Q: The target is a DUF3365 domain-containing protein from a Saprospiraceae bacterium.

Target sequence: MVRILPLLMFFVSLMACTNADKSPEEAPNVAVDWYAEGEQVATAAQNHLMSQVKAALQKGGPDYAIPFCHGNAGPIMDSLSQAYHCTIQRVSDRNRNPDQHPQTAAEESLMMDYVNRQIVGDTVISQAGNAVFYRPIVIGLETCLKCHGQPGTDIATSTLDKLHELYPEDRATGYQMNDVRGLWKITFREDHQ

Starting minibinder: MDENEIIVLFRVGEYLVEYVYDFDDDGNLVSVRRIIYRASDYSPVGVDNLPPSAEDPRYGYRR

Predicted starting complex, target first:
């Protein structure tokens, strides 16, 4: 004499009552797929670039690292973009490289939301089959301030001379620890649509 | 691909939060869905329909 029927009806009844509006159906949502891919690409790009910058700083400090990055950061980003089949860029409201300003009013607004800490984590924005992944670049190490901190206090005069020579329109000084200085921007190619 | 749809997905702690904004042909916001996933394995954990007046500062985009 097993009382299976009431238990079975109870489970079935509960499941049937909650079915239509809760079933998360889809296969991985396109935005989740872009998020997962962007997270991997941004992490790889960030790790690779920081490894190169660290090696340059160890070799000759900021006075060596600045010319090194001026000549090599673009080719590094291009190589990574080819390897991952996407466009890897960095953008900033206070860009060091003149080409790295926000490209649209919407992107300027997003950049400021990160600067003002209204958004903290990685973000995907998708519209009309186009998707872009963003990750904040945070001043997280005191060594970053040797090139991005307060002129004359954090940044040595010889380093300022190199910055002025190679980046005459530089806007990327005067930062403090934990400031958001920019965003990684990963644009996915249309053939991935 | 729906040309009248904007999707914003961002990470909050151990979750991913996705907002799907649907606009009519005149550019009016007509529906918003919020979908929550577990960040560790991307499994969905919930879906809500929100009123179109629900504004999220992280929406960021002014059409």
């Amino acid at each position: 004499m097993v009382r299976i029927l009431p238990l079975l009806m109870f489970f079935v009844s509960l499941m049937a009552c909650t079915n239509a509006d809760k079933s998360p159906e889809e296969a991985p949502n396109v935005a989740v797929d872009w998020y997962a891919e962007g997270e991997q690409v941004a992490t790889a790009a960030q790790n690779h670039l920081m490894s190169q910058v660290k090696a340059a700083l160890q070799k000759g400090g900021p006075d060596y690292a600045i010319p090194f990055c001026h000549g090599n950061a673009g080719p590094i980003m291009d190589s990574l973009s080819q390897a991952y089949h996407c466009t890897i860029q960095r953008v900033s409201d206070r860009n060091r490289n003149p080409d790295q300003h926000p490209q649209t009013a919407a992107e300027e607004s997003l950049m400021m939301d990160y600067v003002n800490r209204q958004i903290v984590g990685d973000t995907v924005i998708s519209q009309a089959g186009n998707a872009v992944f963003y990750r904040p670049i945070v001043i997280g190490l005191e060594t970053c301030l040797k090139c991005h901190g307060q002129p004359g206090t954090d940044i040595a005069t010889s380093t300022l001379d190199k910055l002025h020579e190679l980046y005459p329109e530089d806007r990327a000084t005067g930062y403090q620890m934990n400031d958001v200085r920019g965003l990684w921007k990963i644009t996915f190619r249309e053939d991935h649509q | 691909m729906d040309e009248n749809e904007i999707i914003v997905l961002f990470r909050v702690g151990e979750y991913l939060v996705e907002y799907v904004y649907d606009f009519d042909d005149d550019g009016n916001l007509v529906s918003v869905r919020r979908i929550i996933y577990r960040a560790s394995d991307y499994s969905p954990v919930g879906v809500d329909n929100l009123p179109p007046s629900a504004e999220d500062p992280r929406y960021g985009y002014r059409r």

A: Every structure and effect described here comes from a computer prediction, not a measurement.

Q: What happens with glutamine in place of Ile7, phenylalanine in place of Leu16 and histidine in place of Tyr61 in the binder?

A: Computed binding goes down. Gln7 keeps the backbone pairing with target Ser126 and adds a hydrogen bond, Phe16 reaches target Val32 as well as Tyr35, and His61 trades target Ile125 for Ile119. But the binder shifts, and its Arg11 loses both a salt bridge to target Glu39 and a backbone bond to Asp122. No single edit can be blamed.

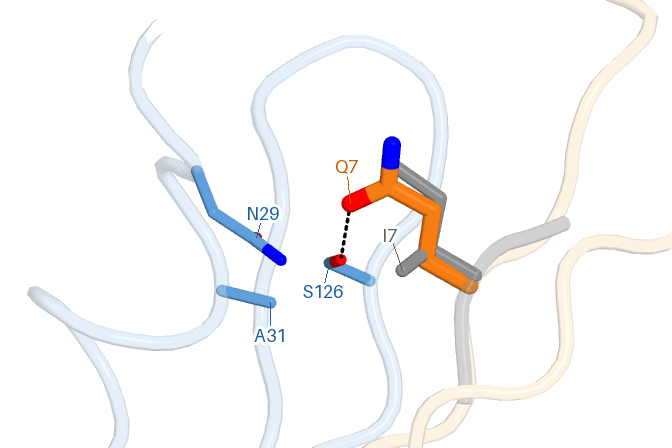
Glutamine in place of Ile7 near target Asn29, Ala31 and Ser126, with the old side chain gray, the new one orange and the target blue. The close-ups each come from a single predicted structure, whose polar contacts are dashed; only those that persist from model to model count as bonds in the text.

Q: What about arginine in place of Glu5, glutamate in place of Leu9 and isoleucine in place of Phe10?

A: Predicted affinity is about unchanged, so the starting design stays. Binder Leu9 lies against target Ala31, Val32 and Tyr35. Glu9 gives up Tyr35 but hydrogen-bonds to the Val32 backbone, perhaps offsetting the cost of a charge on this hydrophobic patch. Ile10 touches target Ile119 instead of Thr123, while position 5 remains peripheral.

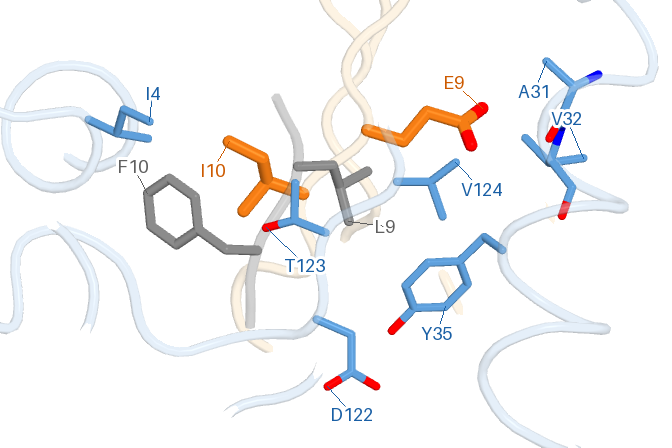
Glutamate in place of Leu9 and isoleucine in place of Phe10, with target Ala31, Val32, Tyr35 and Thr123.

Q: And glutamate in place of Ile6, with tyrosine in place of Leu9?

A: This variant scores far below the start. The prediction cannot place the binder reliably, so its contacts are unknown. Tyrosine may be too bulky for the site of Leu9, or glutamate may poorly replace Ile6 against target Gln127.

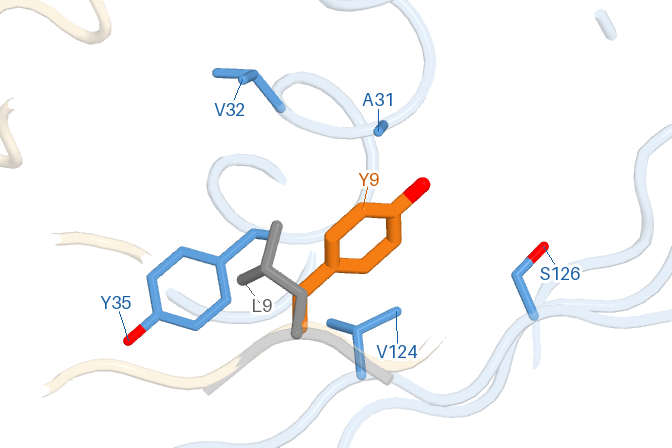
Tyrosine in place of Leu9, with target Ala31, Val32, Tyr35 and Val124.

Q: How does phenylalanine in place of Leu9 fare alongside isoleucine in place of Arg58?

A: Predicted affinity decreases. Phe9 keeps leucine's partners, and Ile58 gives a previously unengaged loop position a contact with target Ile119. However, binder Arg11 loses its salt bridge and binder Glu18 its hydrogen bond to target Asn29. The larger ring may push the binder out of position, though the edits are not separated.

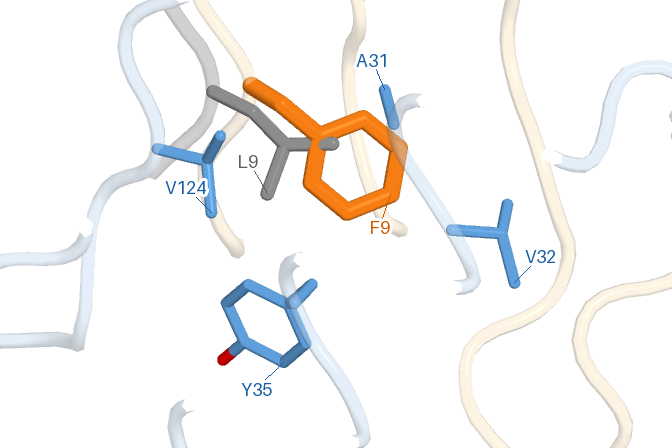
Phenylalanine in place of Leu9 beside target Ala31, Val32, Tyr35 and Val124.

Q: What comes of isoleucine in place of Leu16 and glutamine in place of both Ile35 and Arg58?

A: Computed binding holds roughly level, and the edits are not kept. Ile16 rests against target Tyr35 as leucine does, while binder positions 35 and 58 make little or no contact before or after. Binder Arg11 loses its bonds to target Glu39 and Asp122, which suggests they are dispensable.

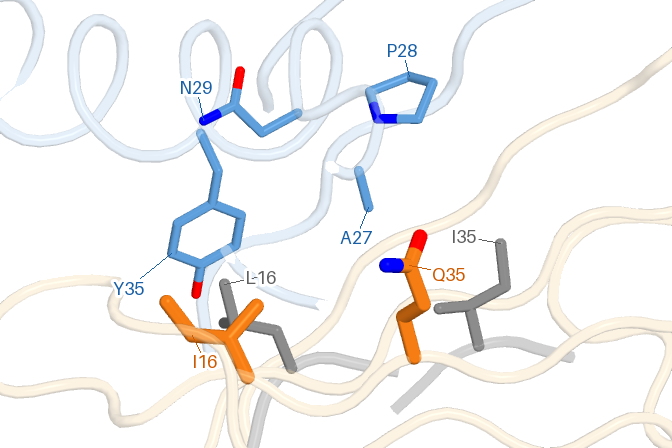
Isoleucine in place of Leu16 and glutamine in place of Ile35, with target Pro28, Asn29 and Tyr35.

Q: And valine in place of Ile6 alone?

A: It scores about the same as the start, which remains the best design so far. Valine still leans on target Gln127. Both side chains are branched and suit a strand, so isoleucine's extra carbon appears to add little.

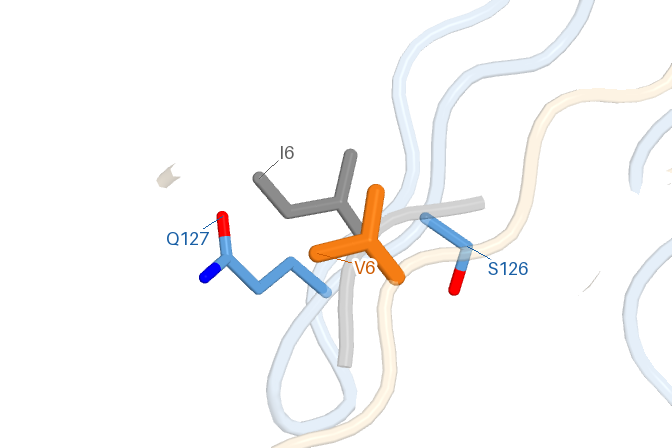
Valine in place of Ile6 next to target Ser126 and Gln127.

Q: What does lysine in place of Arg58 do?

A: Computed binding goes up, making this the best design so far. Arg58 has no lasting contact, whereas Lys58 forms a salt bridge with Asp113 on a target helix. The binder resettles, and its Tyr59 now lies against target Ser109 and Leu110 and hydrogen-bonds to Asp113. Both residues are positive, so lysine's shorter reach or smaller tip probably lets this loop dock.

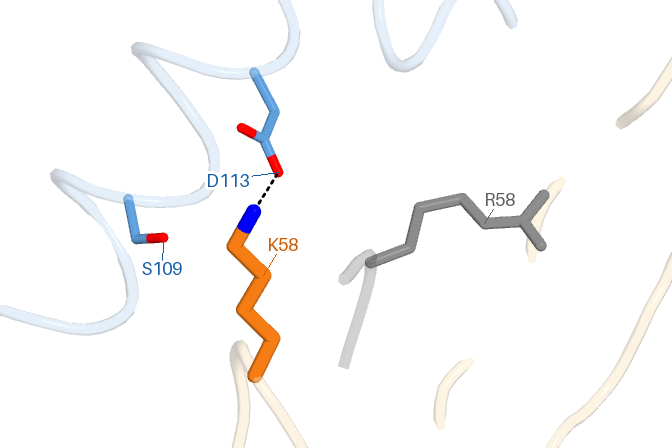
Lysine in place of Arg58 near target Ser109 and Asp113, with the old binder overlaid on the new pose.

Q: With Lys58 kept, what about tyrosine in place of Glu3, glutamate in place of Ile7 and phenylalanine in place of Tyr61?

A: The variant scores below the best design so far. Position 3 stays marginal, Glu7 keeps its backbone bond to target Ser126 and gains Ala31, and Phe61 sits more firmly against target Gln127. These contacts do not explain the decline.

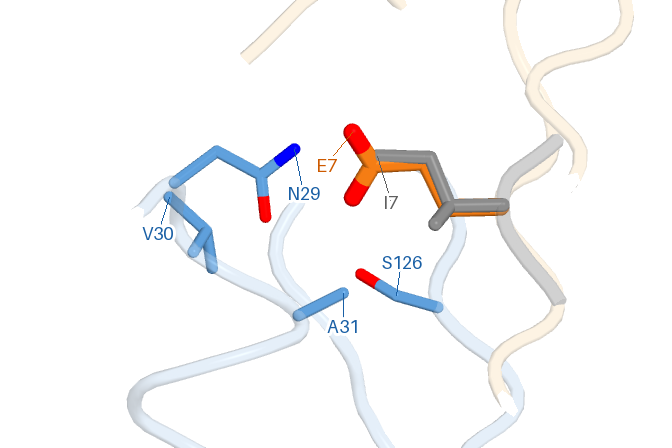
Glutamate in place of Ile7, with target Asn29, Ala31 and Ser126.

Q: Suppose there is valine in place of Leu9, lysine in place of Arg11 and phenylalanine in place of Tyr61?

A: Predicted affinity decreases. The shorter Val9 no longer reaches target Val32. Lys11 only grazes the target, giving up arginine's contacts with Tyr35 and Gly121 and its bonds to Glu39 and Asp122. Phe61 gains a backbone hydrogen bond with target Gln127, but the thinner contact along the binder's first strand plausibly outweighs it.

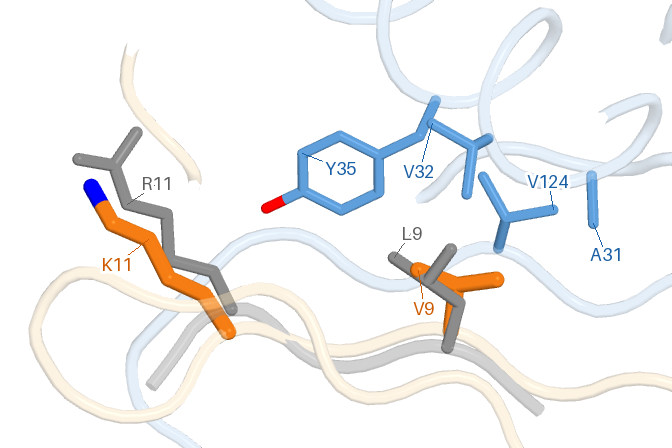
Valine in place of Leu9 and lysine in place of Arg11 near target Ala31, Val32 and Tyr35, with the old binder overlaid on the new pose.

Q: How about serine in place of Gly46, valine in place of Gly60 and aspartate in place of Tyr61?

A: Predicted affinity increases, and all three edits carry forward. Ser46 makes no regular contact, and Val60 and Asp61 only brush the target around Ala106 and Gln127, much like their predecessors. Replacing glycines may stiffen the binder, but the contacts offer no clear explanation.

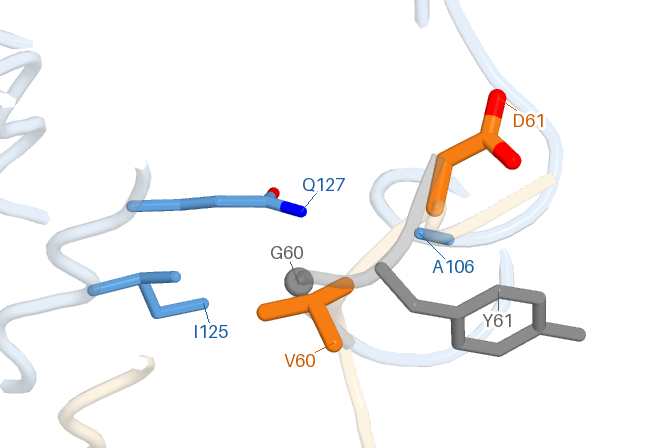
Valine in place of Gly60 and aspartate in place of Tyr61, with target Ala106, Ile125 and Gln127.

Q: And proline in place of Glu3?

A: Computed binding hardly moves, and Glu3 stays. Neither residue engages the target from this loop, so losing a charge and restricting the backbone seem to matter little here.

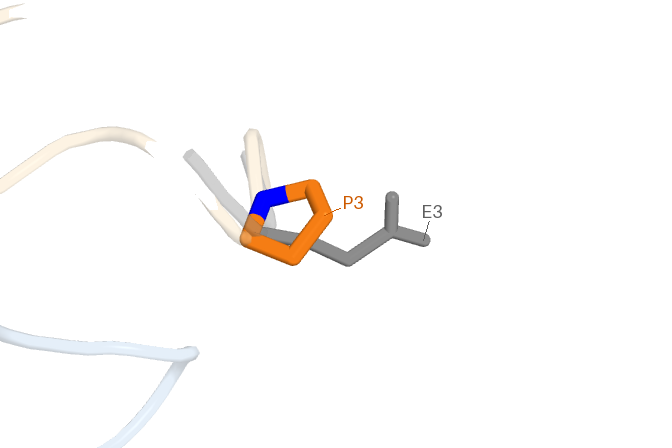
Proline in place of Glu3, with no target residue close enough to draw.

Q: What follows from serine in place of Ile6, methionine in place of Tyr37 and leucine in place of Tyr59?

A: Computed binding goes down. Binder Tyr59 spans target Ser109, Leu110, Asp113, Ile119 and Ile125, but leucine keeps only Leu110 and has no hydroxyl to bond with Asp113. Ser6 largely lets go of target Gln127, while Met37 preserves the contact with target Val32. Position 59 is the likeliest cause, though it is not isolated.

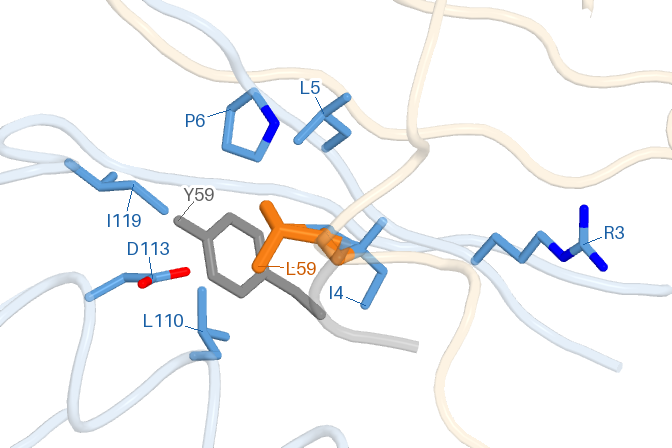
Leucine in place of Tyr59 near target Leu110, Asp113 and Ile119, with the old binder overlaid on the new pose.

Q: What about isoleucine in place of Leu9 by itself?

A: It scores level with the best design so far and is not kept. Equal in size and similarly hydrophobic, isoleucine retains target Ala31, Val32 and Tyr35 and adds side-chain contact with Val124. That may balance binder Arg11 losing its hold on target Tyr35, Glu39 and Asp122.

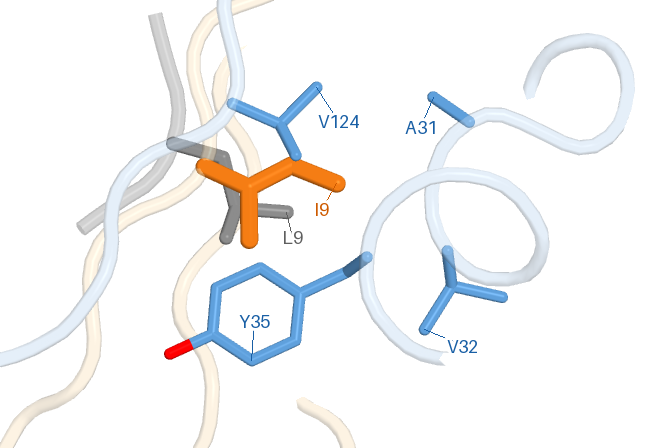
Isoleucine in place of Leu9 among target Ala31, Val32, Tyr35 and Val124.

Q: And asparagine in place of Val20, arginine in place of Tyr37 and valine in place of Tyr59?

A: Predicted affinity decreases. Asn20 comes only faintly into contact with target Asn29, and Arg37 still meets target Val32, but Val59 loses all of tyrosine's contacts. A new salt bridge from binder Arg33 to target Glu26 does not make up the difference. Valine is probably too short, although binder Tyr37 is again replaced too.

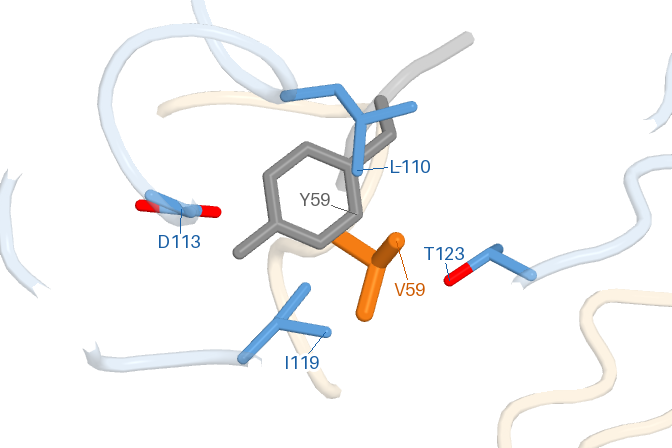
Valine in place of Tyr59 near target Leu110, Asp113 and Ile119, with the old binder overlaid on the new pose.

Q: What happens with arginine in place of Glu5 and glutamine in place of Phe10?

A: This variant scores above the best design so far, and both edits stay. Gln10 keeps phenylalanine's contact with target Thr123 and adds a hydrogen bond, as suits a polar neighbor. Arg5 remains peripheral, so glutamine is the likelier contributor. Binder Asp61 also gains a bond to the backbone of target Ala106, while the Arg11 salt bridge and the Tyr59 contact with target Ile119 disappear.

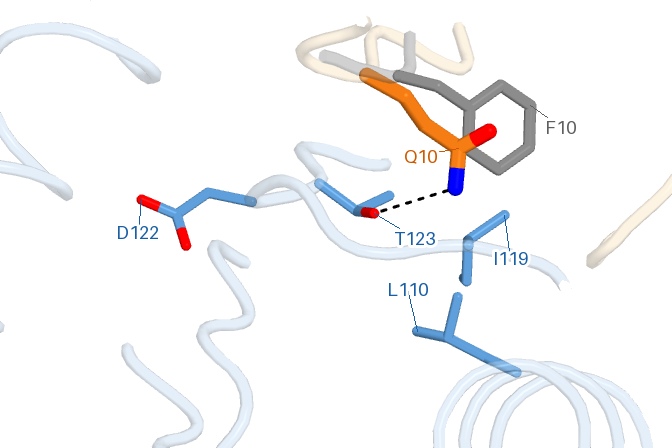
Glutamine in place of Phe10, with target Ile119, Asp122 and Thr123.

Q: Which design is best overall?

A: The one just described, which scores far above the start and has a confidently predicted interface. It carries Arg5, Gln10, Ser46, Lys58, Val60 and Asp61.

Its sequence: MDENRIIVLQRVGEYLVEYVYDFDDDGNLVSVRRIIYRASDYSPVSVDNLPPSAEDPKYVDRR

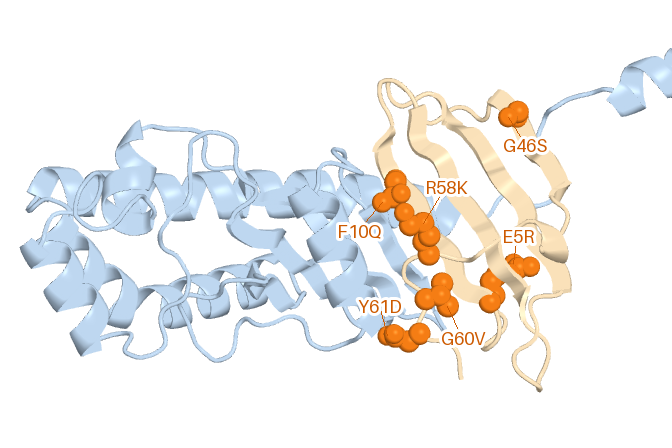
The final complex, with the target pale blue, the binder pale orange and the side chains that differ from the start as orange spheres.

Q: What does this target want from a binder?

A: The predictions favor a strand whose positions 7, 9 and 11 pair backbone to backbone with target Ser126, Val124 and Asp122. Along it, they favor isoleucine or valine at 6, leucine or isoleucine at 9 facing target Ala31, Val32 and Tyr35, and probably glutamine at 10 for target Thr123. Binder Leu16, Tyr37 and Tyr42 cover more of that hydrophobic helix face. Arg11 stays, though its salt bridge appears optional.

They also favor a loop anchored at target Asp113, with lysine at 58, the only gain traced to a single edit, and tyrosine at 59 for its broad ring and hydroxyl. Binder Asp61 adds hydrogen bonds to target Thr104 and Ala106.

The edits to avoid, judging only from combinations, are aromatic rings or valine at 9, polar residues at 6 or 7, lysine at 11 and aliphatic side chains at 59.